# Fitting a nanobody to a HicB family protein

This site on a HicB family protein from Cyanophyceae poses a mixed chemical problem. Its strands, loops and helical surface present hydrophobic side chains among charges and polar backbone groups, so a binder must bury the former without stranding the latter.

Target: MKLSIELDTEEDGRFIAAVPEIPGVLVYGFTQQEAIAKAQALALRVLAEQVEHGEATQQLLTLFRLPPELATESIASTST

Starting nanobody: EVQLVESGGGLVQAGGSLRLSCVASGIISSDDAMAWYRQPPGNERDWVATILDRRTKYADSVKGRFTVSRDNAKNTLYLQMNSLEPEDTATYYCWDQERLIWGQGTLVTVSS

All structures and binding outcomes here come from computation, not experiment. Numbering is sequential along each chain. Each step mutates the reference, meaning the best design so far.

## Step 1: threonine 50 to leucine

If threonine 50 to leucine is engineered into CDR2, the target is predicted to find the binder a much tighter partner. Threonine contacts target Leu26, whereas leucine also reaches target Gly24, probably burying more nonpolar surface. This becomes the reference.

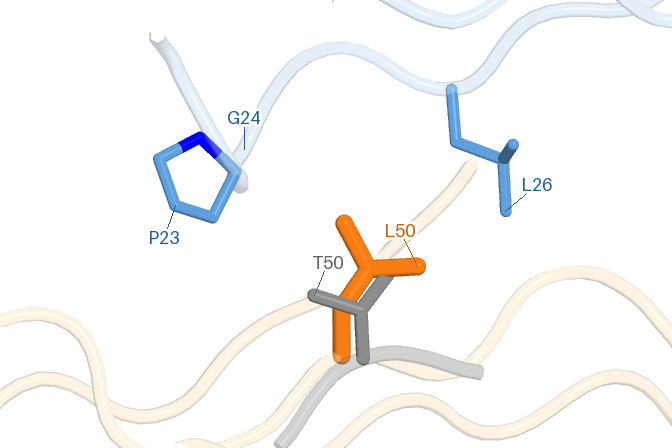
Threonine 50 (gray) to leucine (orange), with target Pro23, Gly24 and Leu26 (blue). Only one of the repeated predictions is pictured each time, with dashes for its possible hydrogen bonds; the discussion ignores those that don't recur across predictions.

## Step 2: leucine 50 to threonine, aspartate 53 to glutamate, glutamine 97 to asparagine

These mutations leave a much weaker predicted binder. Thr50 loses target Gly24, and Asn97 in CDR3 loses glutamine's hydrogen bonds to the target backbone at Gly24 and Leu26. Glu53 in CDR2 keeps the salt bridge to target Arg14. No mutation can be blamed individually here.

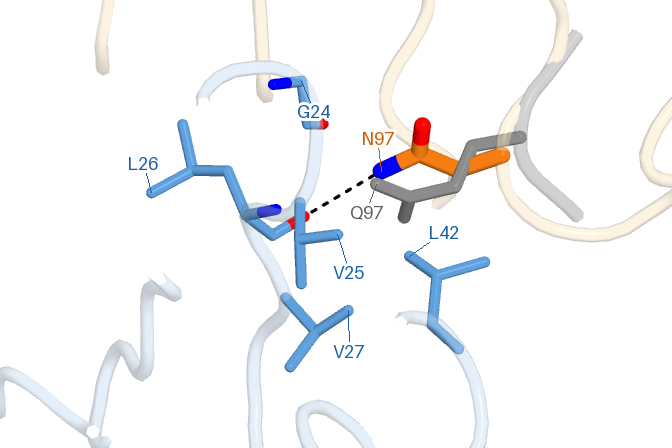
Glutamine 97 to asparagine, with target Gly24, Leu26 and Leu42.

## Step 3: lysine 57 to arginine

Computationally, the nanobody carrying this CDR2 mutation binds comparably to the reference. Lysine grazes target Pro23 and Leu26, while arginine rests against Leu26 without evident benefit. Lysine stays.

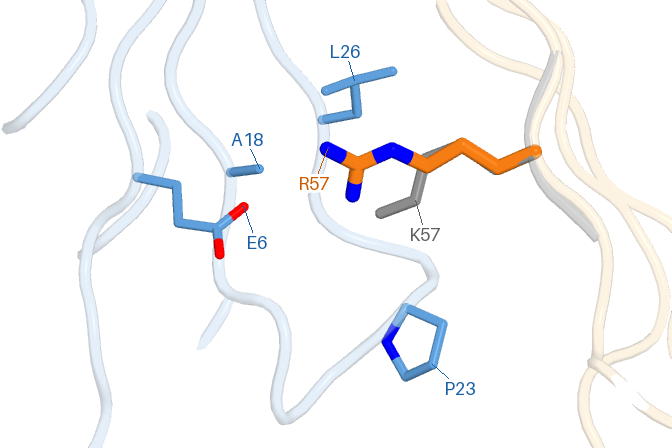
Lysine 57 to arginine, with target Pro23 and Leu26.

## Step 4: glutamine 97 to asparagine

The computed result for this mutation alone is much weaker binding. Asparagine keeps the hydrogen bond to target Gly24 and contact with target Leu42, but misses the Leu26 backbone, plausibly because it is one methylene shorter. Binder Trp95 also loses target Gly24.

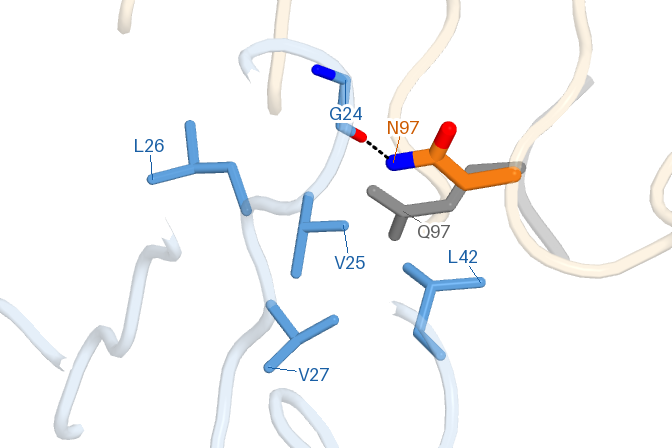
Glutamine 97 to asparagine, with target Gly24, Leu26 and Leu42.

## Step 5: alanine 33 to tyrosine

With this CDR1 mutation, the target is expected to find the binder a much looser partner. Alanine only brushes target Leu26. A ring may not fit there, but the variant cannot be placed reliably, so its contacts are unknown.

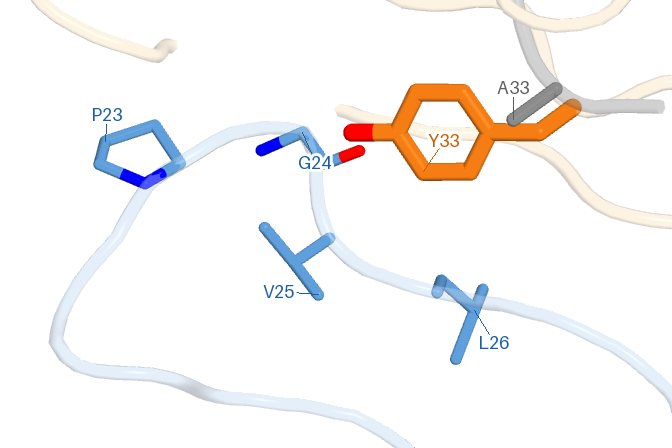
Alanine 33 to tyrosine, with target Pro23 through Leu26.

## Step 6: leucine 50 to valine, aspartate 53 to glycine, glutamine 97 to valine

Together these leave a weaker binder in the model. Val50 loses target Leu26, Gly53 gives up the salt bridge to target Arg14, and binder Trp95 loses target Gly24. Val97 touches target Gly24 and Leu42, but its side chain cannot hydrogen-bond. The contacts do not explain why all this costs less than Asn97 alone.

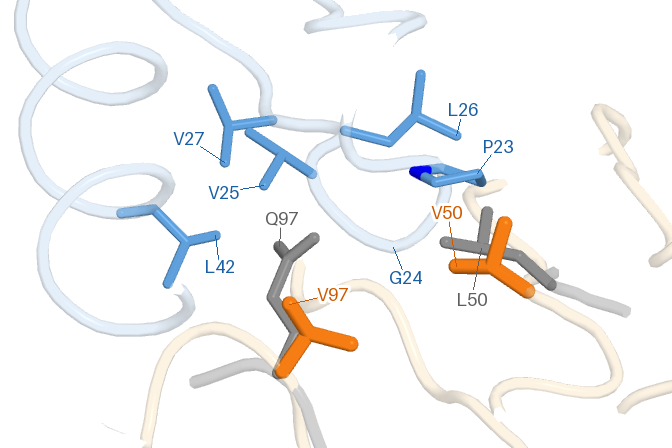
Glutamine 97 and leucine 50 to valine, with target Gly24, Leu26 and Leu42.

## Step 7: glutamine 97 to tyrosine

Computationally, this variant binds far less favorably than the reference. No dependable arrangement emerges. Presumably the bulky ring cannot reproduce the amide's hydrogen bonds to the target backbone.

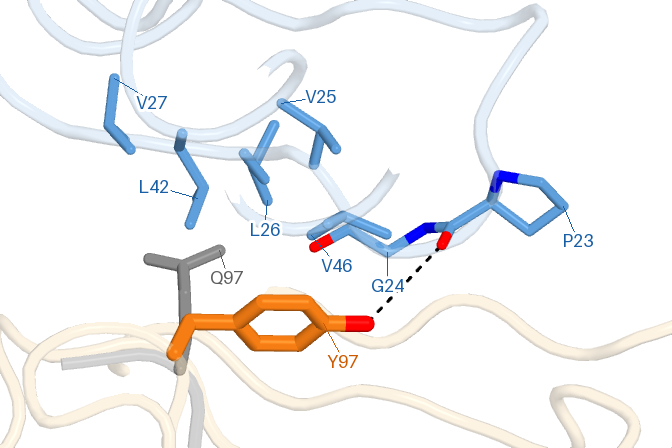
Glutamine 97 to tyrosine, with target Gly24, Leu26 and Leu42.

## Step 8: leucine 50 to arginine, glutamine 97 to glutamate, leucine 100 to tyrosine

The calculation gives much weaker binding for this combination. The geometry is uncertain, but charges near target Gly24 and Leu26 may be costly to bury. The effect of replacing CDR3's Leu100, which lies against target Arg45, cannot be separated out.

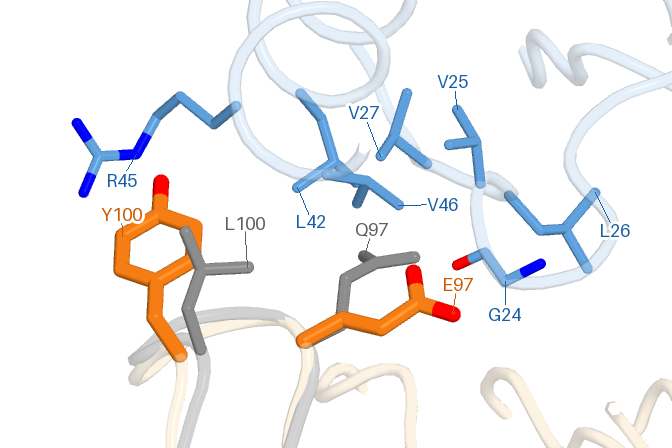
Leucine 100 to tyrosine and glutamine 97 to glutamate, laid onto the earlier design's pose, with target Leu26, Leu42 and Arg45.

## Step 9: alanine 33 to glycine, aspartate 53 to phenylalanine, leucine 100 to glutamine

If these mutations are introduced, the target is predicted to find a much looser partner. They remove the charge that pairs with target Arg14 and the leucine beside target Arg45, and glycine may loosen CDR1. Without a trustworthy complex, these remain possible causes only.

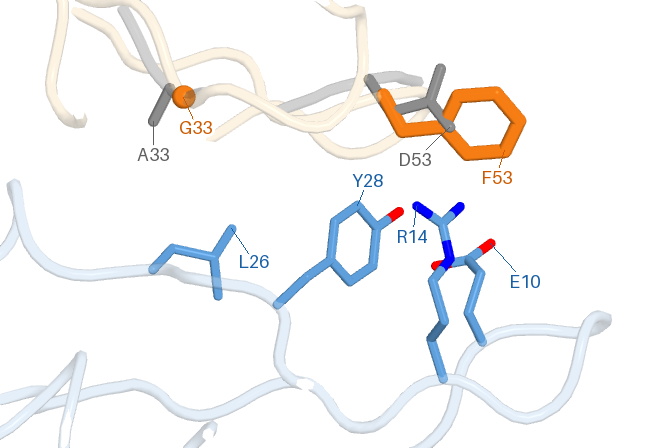
Aspartate 53 to phenylalanine and alanine 33 to glycine, with target Glu10, Arg14, Leu26 and Tyr28.

## Step 10: leucine 100 to glutamine

This mutation alone leaves a much weaker predicted binder. Leucine lies against target Arg45, whereas glutamine merely skims it and target Leu42. This helical surface seems to prefer a hydrophobic partner, which makes sense given arginine's aliphatic stem.

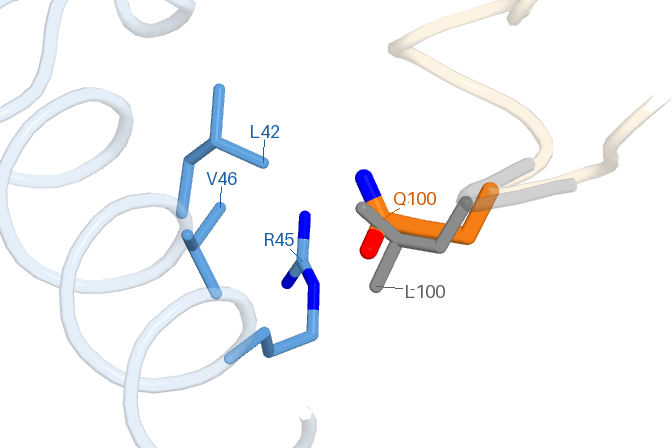
Leucine 100 to glutamine, with target Leu42, Arg45 and Val46.

## Step 11: aspartate 31 to asparagine, lysine 57 to arginine, glutamate 98 to lysine

Computationally, this variant binds favorably compared with the reference. Asn31 in CDR1 trades a salt bridge with target Arg14 for a hydrogen bond, and Arg57 settles against target Leu26. Position 98 in CDR3 has no lasting contact before or after.

Arg57 alone makes no clear difference in step 3, and the contacts do not explain the gain. A more positive binder may suit this acidic target. All three mutations enter the reference.

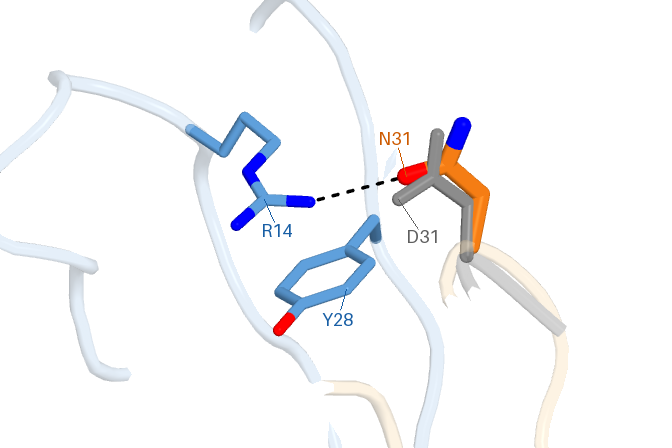
Aspartate 31 to asparagine, with target Arg14 and Tyr28.

## Step 12: alanine 33 to serine, arginine 54 to methionine, leucine 100 to proline

The computed outcome is much weaker binding. Ser33 gains a hydrogen bond to the backbone of target Leu26. However, Met54 in CDR2 loses a salt bridge to target Glu10, while relieving a like-charge approach to target Arg14. Pro100 abandons target Arg45 and scarcely reaches target Glu49. Contacts also shift elsewhere, so the cause is not isolated.

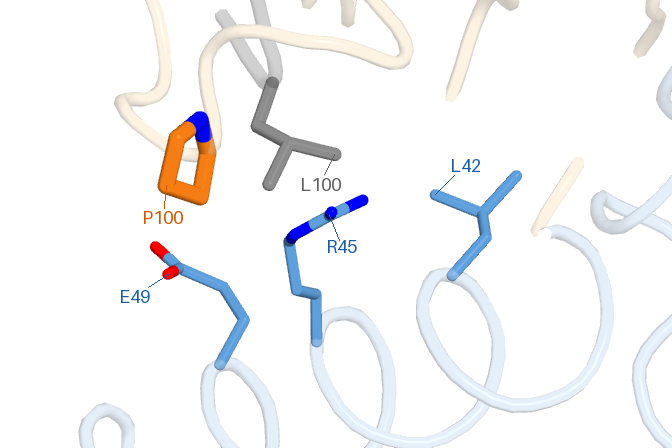
Leucine 100 to proline, with target Leu42, Arg45 and Glu49.

## Step 13: leucine 100 to phenylalanine

With phenylalanine here, the target is expected to find the binder a tighter partner. Where leucine contacts target Arg45, the ring spreads across Leu42, Arg45, Val46 and Glu49 of the target helix. Broader nonpolar coverage is the likely benefit, and Phe100 joins the reference.

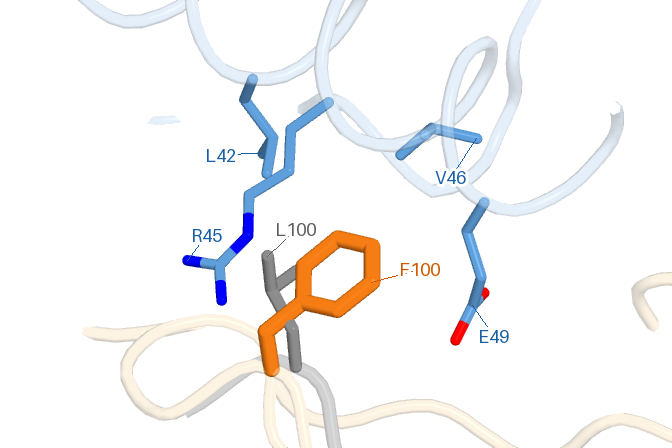
Leucine 100 to phenylalanine, with target Leu42, Arg45, Val46 and Glu49.

## Step 14: leucine 50 to asparagine

This mutation leaves a weaker binder in the model. Asparagine exchanges packing against target Gly24 and Leu26 for a hydrogen bond to the backbone of target Pro23, and binder Gln97 loses its bond to Gly24. New contacts from binder Arg57 and Trp95 apparently do not compensate.

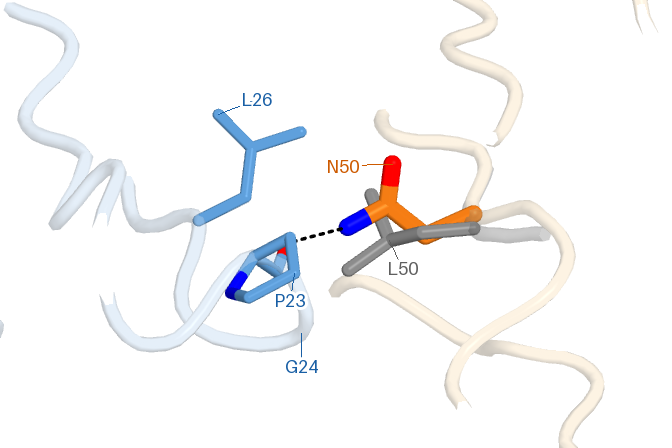
Leucine 50 to asparagine, with target Pro23, Gly24 and Leu26.

## Step 15: leucine 50 to serine

Computationally, the serine variant binds unfavorably compared with the reference. This small side chain loses target Leu26 and hardly reaches Pro23 and Gly24. Binder Gln97 again loses its bond to target Gly24, suggesting that leucine supports that interaction.

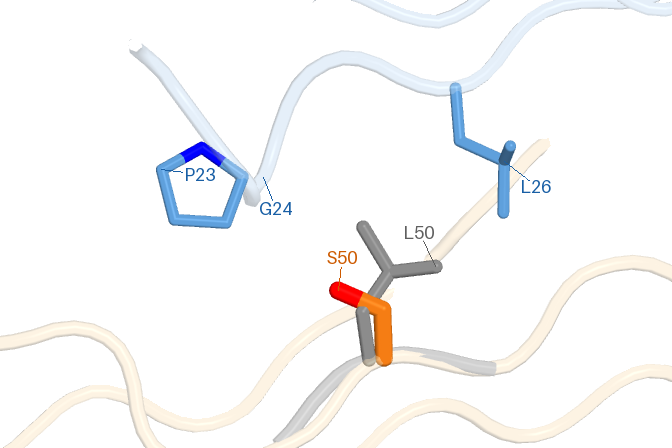
Leucine 50 to serine, with target Pro23, Gly24 and Leu26.

## Step 16: asparagine 31 to serine

The calculation gives essentially unaltered binding. Both side chains hydrogen-bond to target Arg14, so either small polar group seems adequate. The reference keeps asparagine.

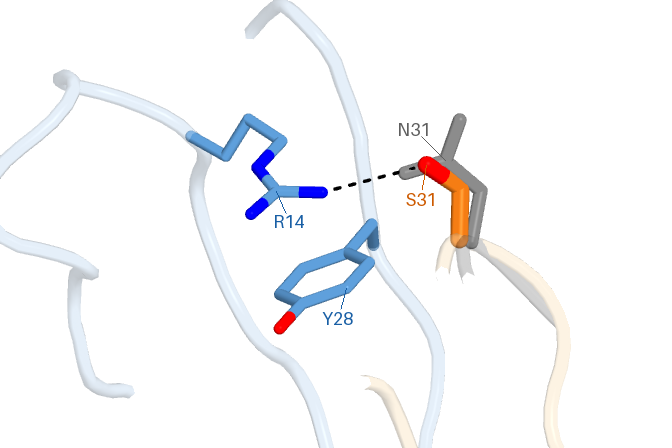
Asparagine 31 to serine, with target Arg14 and Tyr28.

## Step 17: leucine 50 to threonine

If threonine is restored, the target is predicted to find a looser partner. Contact with target Leu26 survives, but target Gly24 loses both the packing from position 50 and the hydrogen bond from binder Gln97. Binder Trp95 gains target Val46, apparently too little to make up for this.

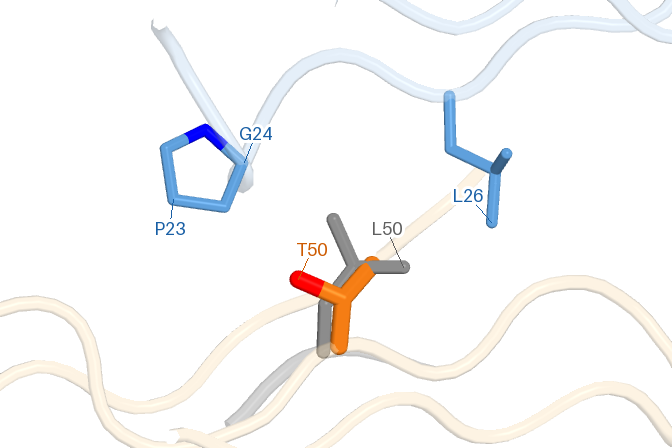
Leucine 50 to threonine, with target Pro23, Gly24 and Leu26.

## What this target wants

The best design comes from step 13 and is predicted to bind far better than the start. Its new residues are Asn31, Leu50, Arg57, Lys98 and Phe100.

Final nanobody: EVQLVESGGGLVQAGGSLRLSCVASGIISSNDAMAWYRQPPGNERDWVALILDRRTRYADSVKGRFTVSRDNAKNTLYLQMNSLEPEDTATYYCWDQKRFIWGQGTLVTVSS

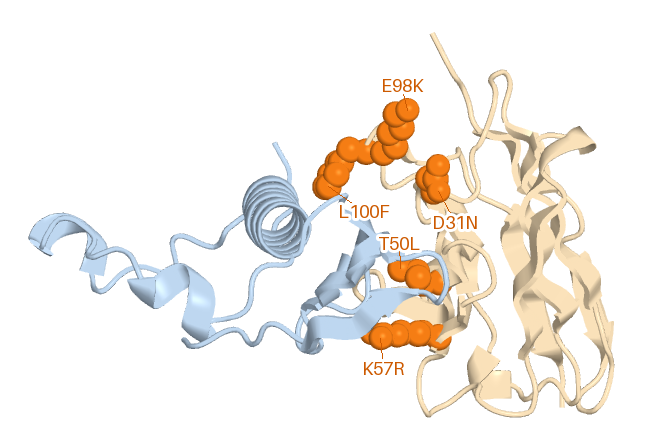
The final complex, with the target pale blue, the binder pale orange and side chains that differ from the start as orange spheres.

The predictions favor hydrophobic packing around well-placed backbone hydrogen bonds. Binder Leu50 covers target Gly24 and Leu26, Gln97 has the length and amide to bond to their backbone, and Phe100 covers the target helix. Binder Trp47, Leu52 and Trp95 add packing, although no step tests them.

At the target's charged patch, the favored design pairs binder Asp53 with target Arg14, and binder Arg55 with target Asp8 and Glu10, though neither pairing is tested in isolation. Binder position 31 accepts asparagine or serine.

The predictions argue against smaller or polar residues at binder position 50, replacing Gln97, tyrosine at 33, and glutamine at 100. A new hydrogen bond does not necessarily repay the packing given up to make it.